Comparing antibody Fv variants against a KTSC domain-containing protein

The target is a KTSC domain-containing protein: MMKLSPVISKKLVAVGYNPFSMILRIQLKNGMYDFFNVPESVYTGLLNAHSKSYYHNTYIKNSYRYTKI

The starting Fv, numbered sequentially along each chain, is: VH: QVQLVQSGAEVKKPGASVKVSCKAFGYTSTDVVIHWVRQAPGQGLEWVGWILLRSGNTNYAQKFQGRVTMTRDTSISTAYMELSRLRSDDTAVYYCARYDPAKGAFDIWGQGTMVTVSS VL: DIQMTQSPSSVSASVGDRVTIACRASESISNFLNWYQQRPGKAPQLLIYAATKLQSGVPSRFSGSGSGTDFTLTINSLQPEDFATYYCQQLYDWPTTFGGGTKLEIK

Backbone model:
């Protein structure tokens, strides 16, 4: 099971990444989502971003295919 | 050092469109998100939208939905903002700014482009 | 949307004075608050990010404080070049929003 790290954000609760599957998992307040084919640099960018909600909205939300889980 | 250089001032009539460019110069290490912010004479800052240069993905403030289009040309590191059906209250200086995700702030701003809409 | 309220809208002060400018968010934004300086006729410039962190090249007389809903920009020992308008901005949630600005006039 992918380990999720808690974050401080308006919309994001926790994030996790598997570098072998390239799946970024984001726990939002309204559900959990897997984003596919996400480069590790995008995940580390999200971790290092000051506003993770803003980073998700700009770099992730409409850039990668995803499914609600 | 990233530097943002914008196109020159524009004078337009009501009903016309304007397209402002914002060219990024200098070192770039990753994807660049360009925000557009406008400022009417004597007024505060108003966010218009953003574009991610790599993908062309955009998001616009609700006020501008249907009138603004942001595009880019990655071969010349340039973002564009086009505003259509101009009216006199669109008169403003239009700024582009780079979003730095590590700071969560707009750390580099273009010099601004004055757009004057008058009959 | 998160509304940002700045006060005062303008302030006059003398060189050497200490000036404080307030910014209030309509809901908690943690420390996701930025300050910008705009000199007359110029583009805005980043002063402070993450509520308290100085941007590179910003003089140490500038400081930011606060968390949650109430934030303050402080200028110690005001200099003539500090004549400008100051804006706060939240980047906690979409869409980003700015305060109405505070115009600082030097007596």
């Amino acid at each position: 099971m992918m380990k999720l790290s808690p974050v401080i954000s308006k919309k994001l609760v926790a994030v996790g990444y598997n570098p072998f599957s390239m799946i970024l998992r984001i726990q939002l307040k309204n559900g959990m989502y897997d984003f596919f084919n996400v480069p590790e640099s995008v995940y580390t960018g999200l971790l290092n971003a000051h506003s993770k909600s803003y980073y998700h909205n700009t770099y992730i939300k409409n850039s990668y295919r995803y499914t609600k889980i | 050092q990233v530097q943002l250089v914008q196109s020159g001032a524009e004078v337009k009539k009501p009903g016309a469109s304007v397209k402002v460019s914002c060219k990024a110069f200098g070192y770039t290490s990753t994807d660049v998100v360009i925000h557009w912010v406008r400022q009417a004479p004597g007024q505060g800052l108003e966010w218009v939208g953003w574009i991610l240069l790599r993908s062309g993905n955009t998001n616009y403030a609700q006020k501008f939905q249907g009138r603004v289009t942001m595009t880019r040309d990655t071969s010349i590191s340039t973002a564009y903002m086009e505003l259509s059906r101009l009216r006199s209250d669109d008169t403003a200086v239009y700024y582009c700014a780079r979003y730095d995700p590590a700071k969560g702030a707009f750390d580099i701003w273009g010099q601004g482009t004055m757009v004057t809409v008058s009959s | 949307d998160i509304q940002m309220t700045q006060s005062p809208s303008s302030v006059s002060a003398s060189v050497g004075d200490r000036v404080t400018i307030a910014c209030r968010a309509s809901e908690s934004i943690s420390n996701f608050l930025n300050w910008y300086q705009q000199r007359p006729g110029k583009a805005p410039q980043l002063l402070i990010y993450a509520a308290t962190k100085l941007q590179s090249g910003v003089p140490s007389r500038f400081s930011g404080s606060g968390s949650g809903t109430d934030f303050t920009l402080t200028i110690n020992s005001l200099q003539p070049e500090d004549f400008a308008t100051y804006y706060c901005q939240q980047l906690y949630d979409w869409p980003t929003t700015f305060g109405g600005g505070t115009k600082l006039e030097i007596k």

All structures and outcomes here are computed, so every statement about binding is a prediction and none is a measurement.

How does the starting design respond to heavy Y99F, which removes a hydroxyl group in CDR-H3?

Result: The candidate ranks about the same, so the start remains the incumbent, the design to beat. Heavy Y99 lies against target Y54 and Y59. Phenylalanine keeps only the contact with target Y54, while the backbone of heavy D31 picks up a hydrogen bond to target Y59. The loss and the gain may offset each other.

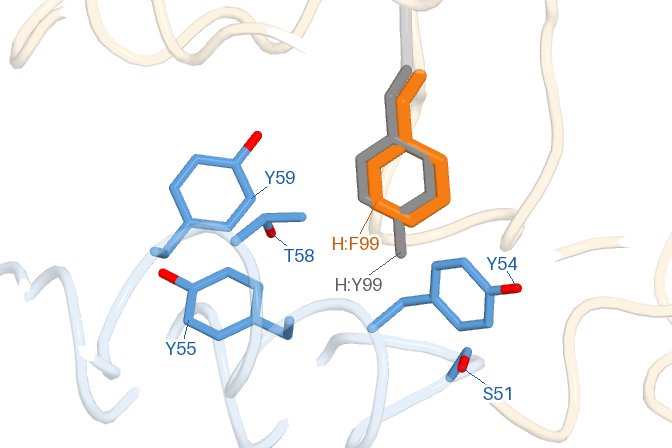
Heavy Y99F near target Y54 and Y59, with the old side chain gray, the new one orange and target residues blue. These views use one predicted model apiece and draw its polar contacts as dashes; the text goes by what most predictions agree on, which may be fewer bonds.

What happens when light W94D replaces a large aromatic side chain in CDR-L3 with a small acidic one?

Result: Predicted affinity rises, and this candidate becomes the incumbent. The tryptophan rests against target Y54 and N57, both helical residues. Aspartate stays against target Y54 and forms a hydrogen bond with target N57, whose amide is a natural partner for a carboxylate. Elsewhere, heavy R54 gains a hydrogen bond to target Y64, so the benefit may combine a better polar match with a small shift of the Fv.

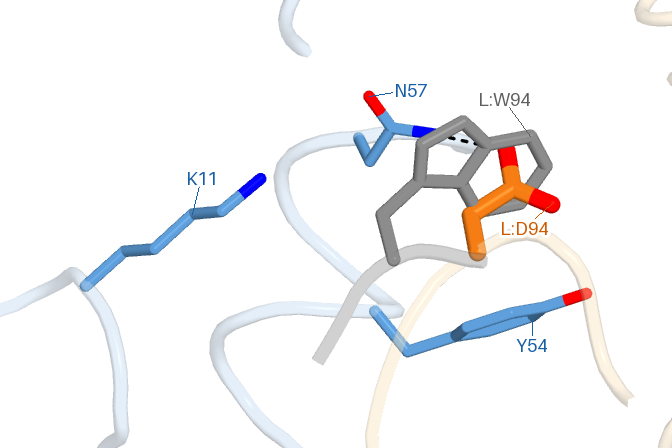
Light W94D beside target K11, Y54 and N57.

With light D94 carried forward, how does heavy W50M in CDR-H2 compare?

Result: It ranks far lower and is dropped. Heavy W50 presses against helical target T58, whereas the methionine variant cannot be placed reliably on the target. There are no new contacts to interpret, but a flexible, narrower side chain plausibly fails to supply the broad surface of the indole ring.

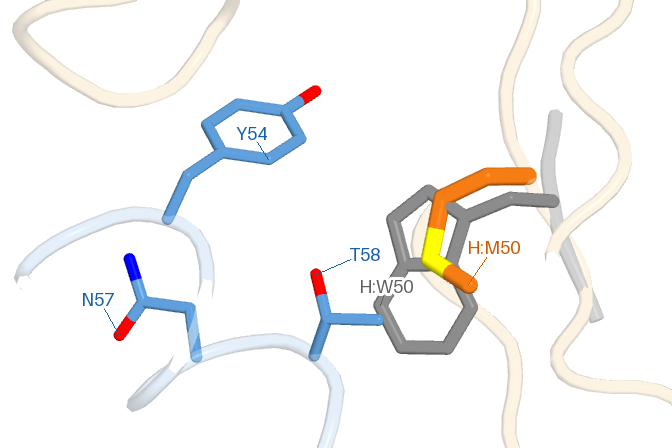
Heavy W50M with target Y54, N57 and T58.

What is the effect of light D93G, which removes a charged side chain from CDR-L3?

Result: Predicted affinity is essentially unchanged, and the incumbent stays. Light D93 lies against target K10 and forms salt bridges with target K10 and K11. Glycine gives these up and makes a backbone hydrogen bond to target Y54. The bond from heavy R54 to target Y64 also goes, as does the packing of light D94 against target Y54. The salt bridges seem to add little, as is common for charges exposed to water, although the new bond may compensate.

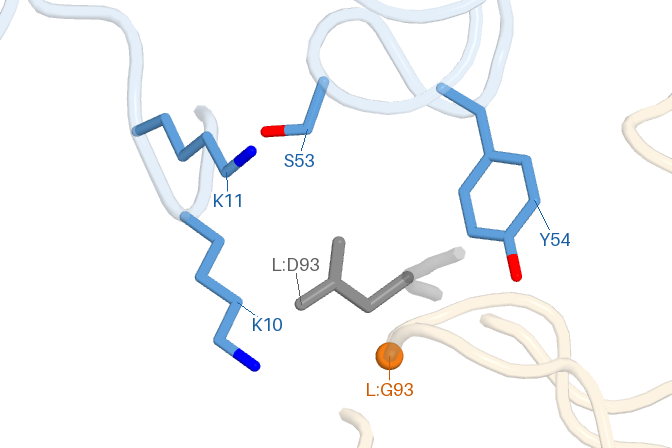
Light D93G alongside target K10, K11, S53 and Y54.

Where does heavy W50N, with a short amide in CDR-H2, place the design?

Result: Far below the incumbent, which is retained. Once the tryptophan that meets target T58 is replaced, the prediction again settles on no dependable arrangement. Nonpolar methionine and polar asparagine fare alike, suggesting that the size and shape of the ring matter here.

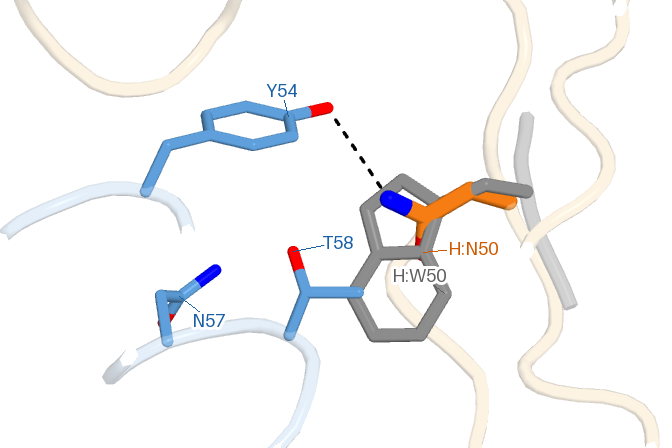
Heavy W50N near target Y54, N57 and T58.

What follows from heavy G104L, which adds a branched side chain to CDR-H3?

Result: Predicted affinity falls sharply, so glycine is kept. Heavy G104 only grazes target H50, yet leucine leaves the modelled complex uncertain. The position may have no room for a side chain, or the loop may need a backbone shape that glycine adopts easily. The contacts cannot separate these explanations.

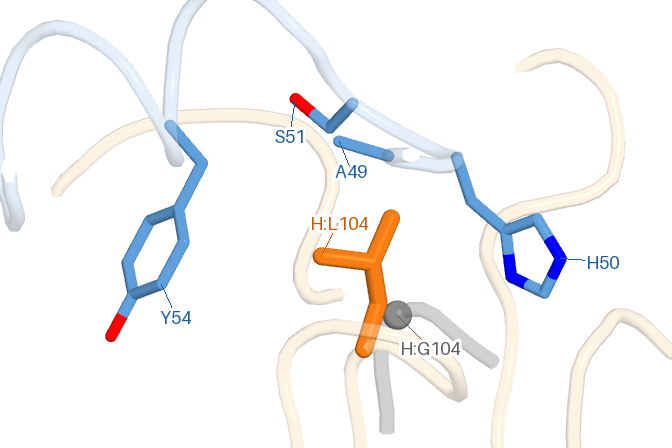
Heavy G104L with target A49, H50, S51 and Y54.

How does heavy V33W, a larger hydrophobic residue in CDR-H1, fare?

Result: The candidate ranks much lower and is set aside. Valine sits against target Y59, while tryptophan yields no trustworthy placement of the Fv. A likely reason is crowding, since other heavy-chain side chains gather around the same tyrosine and an indole needs much more space than valine.

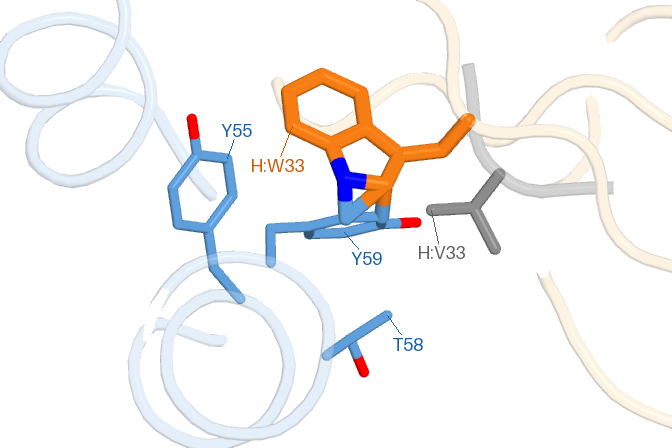
Heavy V33W beside target Y55, T58 and Y59.

What does heavy S55N, an exchange of polar residues in CDR-H2, do to the ranking?

Result: The design ranks higher and takes over as the incumbent. Serine hardly reaches target S63, a loop residue, but the longer asparagine forms a hydrogen bond with it. Heavy D31 also comes to rest against target Y59 and heavy R54 bonds to that residue's backbone, while heavy N57 loses its packing against target N62. The amide's extra reach probably helps, though the neighboring adjustments may contribute.

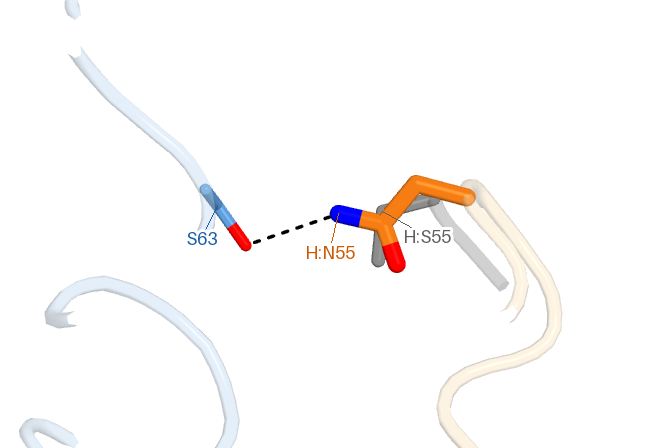
Heavy S55N next to target S63.

Now that light D94 and heavy N55 are both present, how does heavy Y99F compare?

Result: This time predicted affinity falls, and tyrosine stays. Both rings lie against target Y54 and Y59, so the contacts do not explain the drop. A substitution that is neutral in one design can evidently carry a cost in a closely related one.

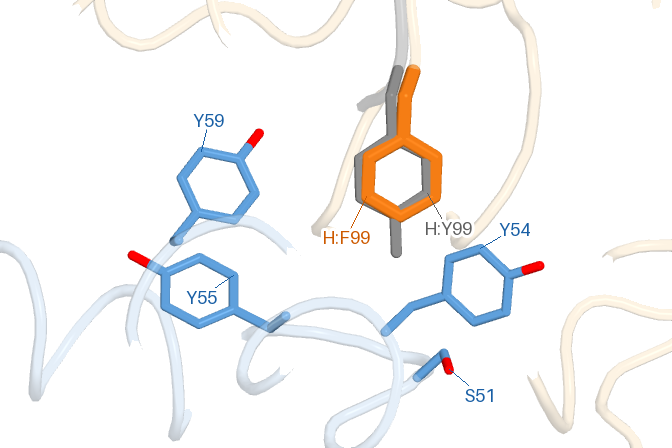
Heavy Y99F among target S51, Y54, Y55 and Y59.

What comes of heavy A102T, which brings a little bulk and a hydroxyl to CDR-H3?

Result: The ranking holds about level, and the substitution is not adopted. Alanine skims target N48, A49 and H50, and threonine is only marginally in touch with target N48 and H50. Neither engages the target firmly, which may be why the exchange matters so little.

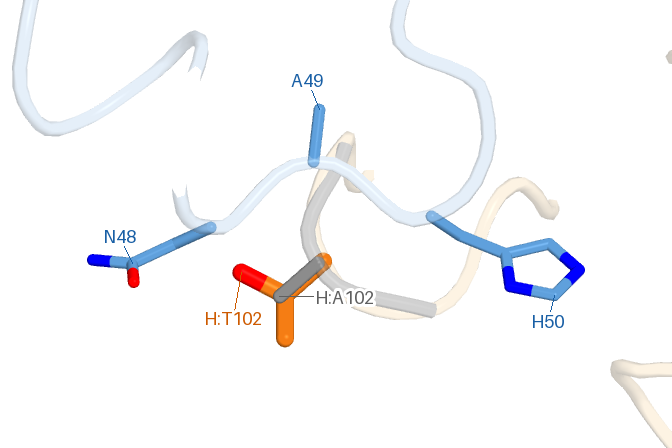
Heavy A102T near target N48, A49 and H50.

How does the design respond to light Y92S, which trades an aromatic residue in CDR-L3 for a small polar one?

Result: Predicted affinity rises sharply, giving a new incumbent. The tyrosine leans on target K10, whereas serine merely brushes target S51 and Y54, and heavy D31 loses its packing against target Y59. These contacts do not account for so large a gain. One possibility is that removing the bulky ring lets CDR-L3 settle more comfortably beside target Y54.

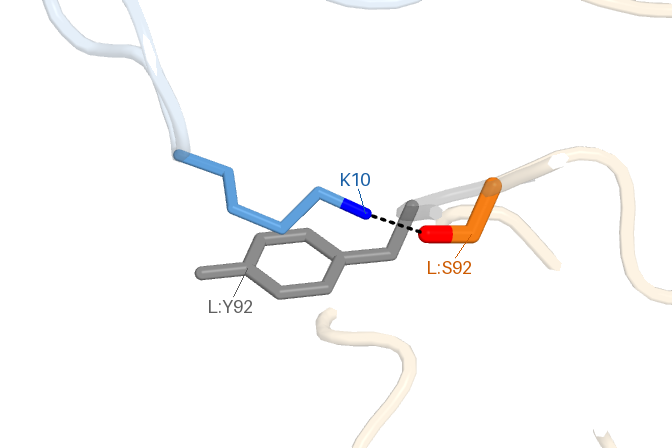
Light Y92S beside target K10.

With light S92 carried forward too, what is the outcome of heavy Y99W in CDR-H3?

Result: It ranks far lower, leaving the incumbent in place. Tryptophan keeps the tyrosine's contacts with target Y54 and Y59 and extends to target Y55 and T58. Heavy D31 gains packing and a backbone hydrogen bond with target Y59, and heavy H35 meets target Y54. Wider contact need not mean a better fit: the larger ring may strain the site, and like phenylalanine it lacks the tyrosine hydroxyl.

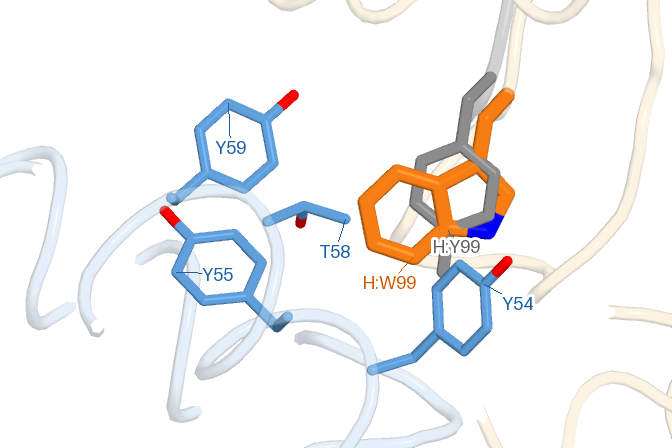
Heavy Y99W among target Y54, Y55, T58 and Y59.

What happens with heavy W50Q, which puts a longer amide at this CDR-H2 position?

Result: Predicted affinity falls steeply, and tryptophan is retained. Glutamine replaces the packing against target T58 with hydrogen bonds to target Y54 and T58. Heavy V33 now meets target T58 and heavy H35 bonds to target Y54, but light D94 loses both its packing and the hydrogen bond it has by now with target Y54. Taken with methionine and asparagine, this suggests that neither a flexible chain nor new polar bonds can stand in for the indole.

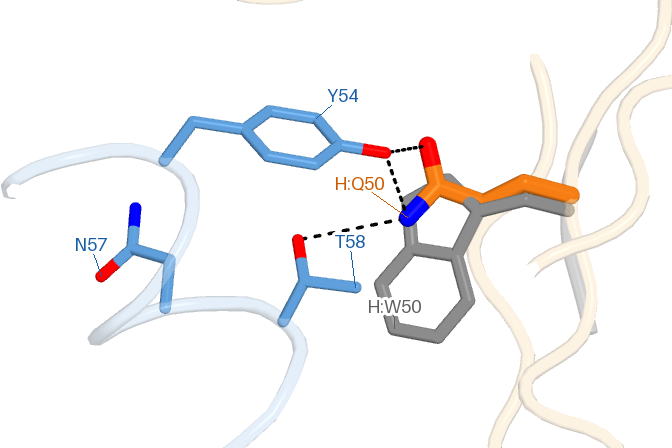
Heavy W50Q alongside target Y54, N57 and T58.

Where does heavy P101Y, an aromatic residue in place of the CDR-H3 proline, rank?

Result: About even with the incumbent, which stays. Proline lies against target Y55 and Y59, and its backbone forms a hydrogen bond with that of target H50. Tyrosine preserves all of this and also reaches target G45, N48 and A49. The shared contacts appear to be the useful ones, with no net benefit from the added surface.

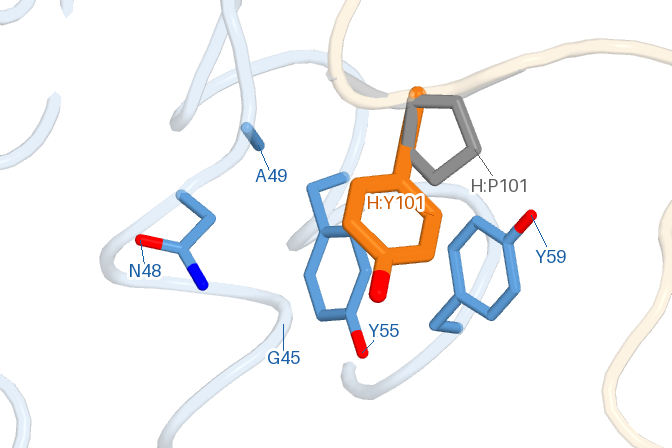
Heavy P101Y with target G45, N48, A49, Y55 and Y59.

What is the effect of light F32H, a smaller and more polar ring in CDR-L1?

Result: Predicted affinity hardly moves, so phenylalanine remains. Either ring sits against target H50 and S51. Histidine adds a hydrogen bond to target H50, but light A50 loses its contact with that residue, and the changes may roughly cancel.

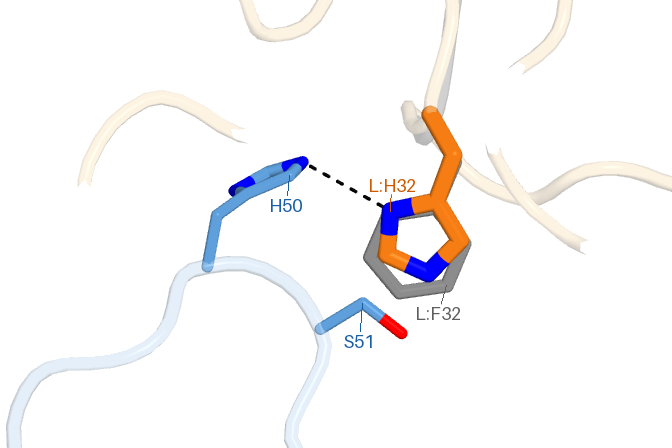
Light F32H next to target H50 and S51.

How does heavy L52D, which introduces a negative charge into CDR-H2, compare?

Result: The candidate ranks much lower and is not kept. Leucine nestles against target Y59, while aspartate makes only glancing contact with target T58, Y59 and S63. The likely costs are the lost hydrophobic packing and a carboxylate brought near an aromatic ring without a bonding partner.

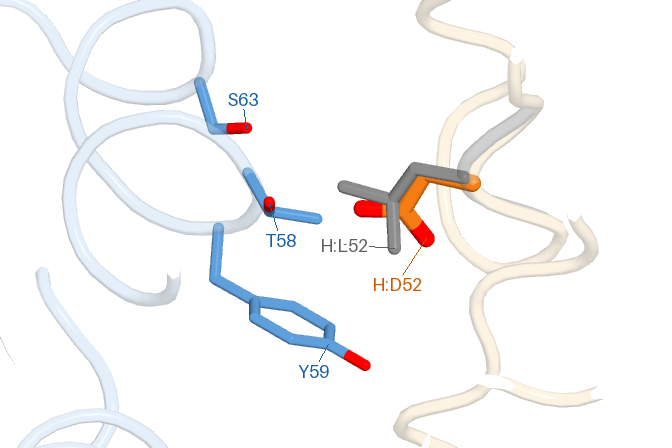
Heavy L52D near target T58, Y59 and S63.

What does heavy G104L in CDR-H3 do in a design that now carries heavy N55 and light S92?

Result: Once more predicted affinity falls a long way, and the incumbent stands. Glycine is still only faintly in touch with target H50, and leucine still gives no reliable complex. The same outcome in both backgrounds supports the inference that this position is constrained by space or loop shape.

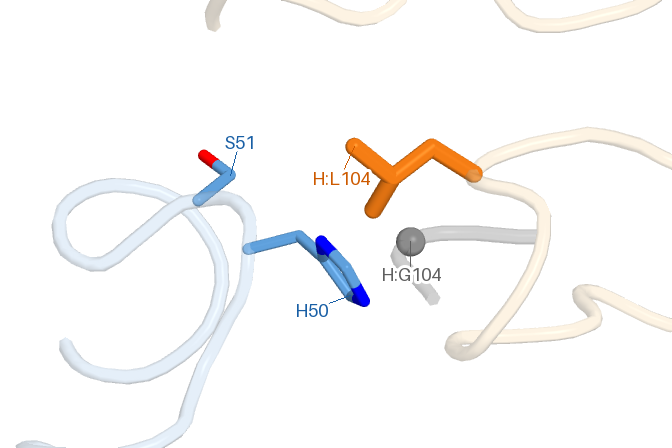
Heavy G104L beside target H50 and S51.

The best design overall combines light W94D, heavy S55N and light Y92S. It ranks far higher than the start, and its interface is predicted with confidence. Its sequence is: VH: QVQLVQSGAEVKKPGASVKVSCKAFGYTSTDVVIHWVRQAPGQGLEWVGWILLRNGNTNYAQKFQGRVTMTRDTSISTAYMELSRLRSDDTAVYYCARYDPAKGAFDIWGQGTMVTVSS VL: DIQMTQSPSSVSASVGDRVTIACRASESISNFLNWYQQRPGKAPQLLIYAATKLQSGVPSRFSGSGSGTDFTLTINSLQPEDFATYYCQQLSDDPTTFGGGTKLEIK

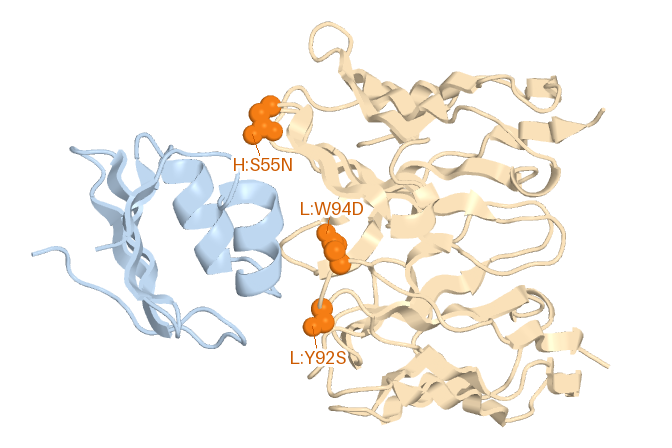
The whole final complex, with the target pale blue, the binder pale orange and the side chains that differ from the start as orange spheres.

The predictions favor a binder that covers the helical target residues Y54, T58 and Y59 with closely fitted hydrophobic and aromatic side chains. That means tryptophan at heavy 50 against target T58, a compact valine at heavy 33 and a leucine at heavy 52 against target Y59, and tyrosine at heavy 99 spanning target Y54 and Y59. Light L91 also rests against target Y54, though it is never varied.

Around this core, they favor polar groups that reach a partner. Asparagine at heavy 55 bonds to target S63, alongside the bonds from heavy R54 and N57 to the target loop at N62 to Y64. In CDR-L3, small polar residues outrank large aromatics at light 92 and 94, with light D94 finally bonding to target Y54. Near target H50 there is some latitude, since heavy 101 accepts proline or tyrosine and light 32 accepts phenylalanine or histidine.

The substitutions predicted to cost most are replacing the indole at heavy 50, putting tryptophan at heavy 33 or 99, placing an acid at heavy 52 and giving heavy 104 a bulky side chain. Extra contacts alone are a poor guide on this target, where the predictions favor side chains sized to their sites.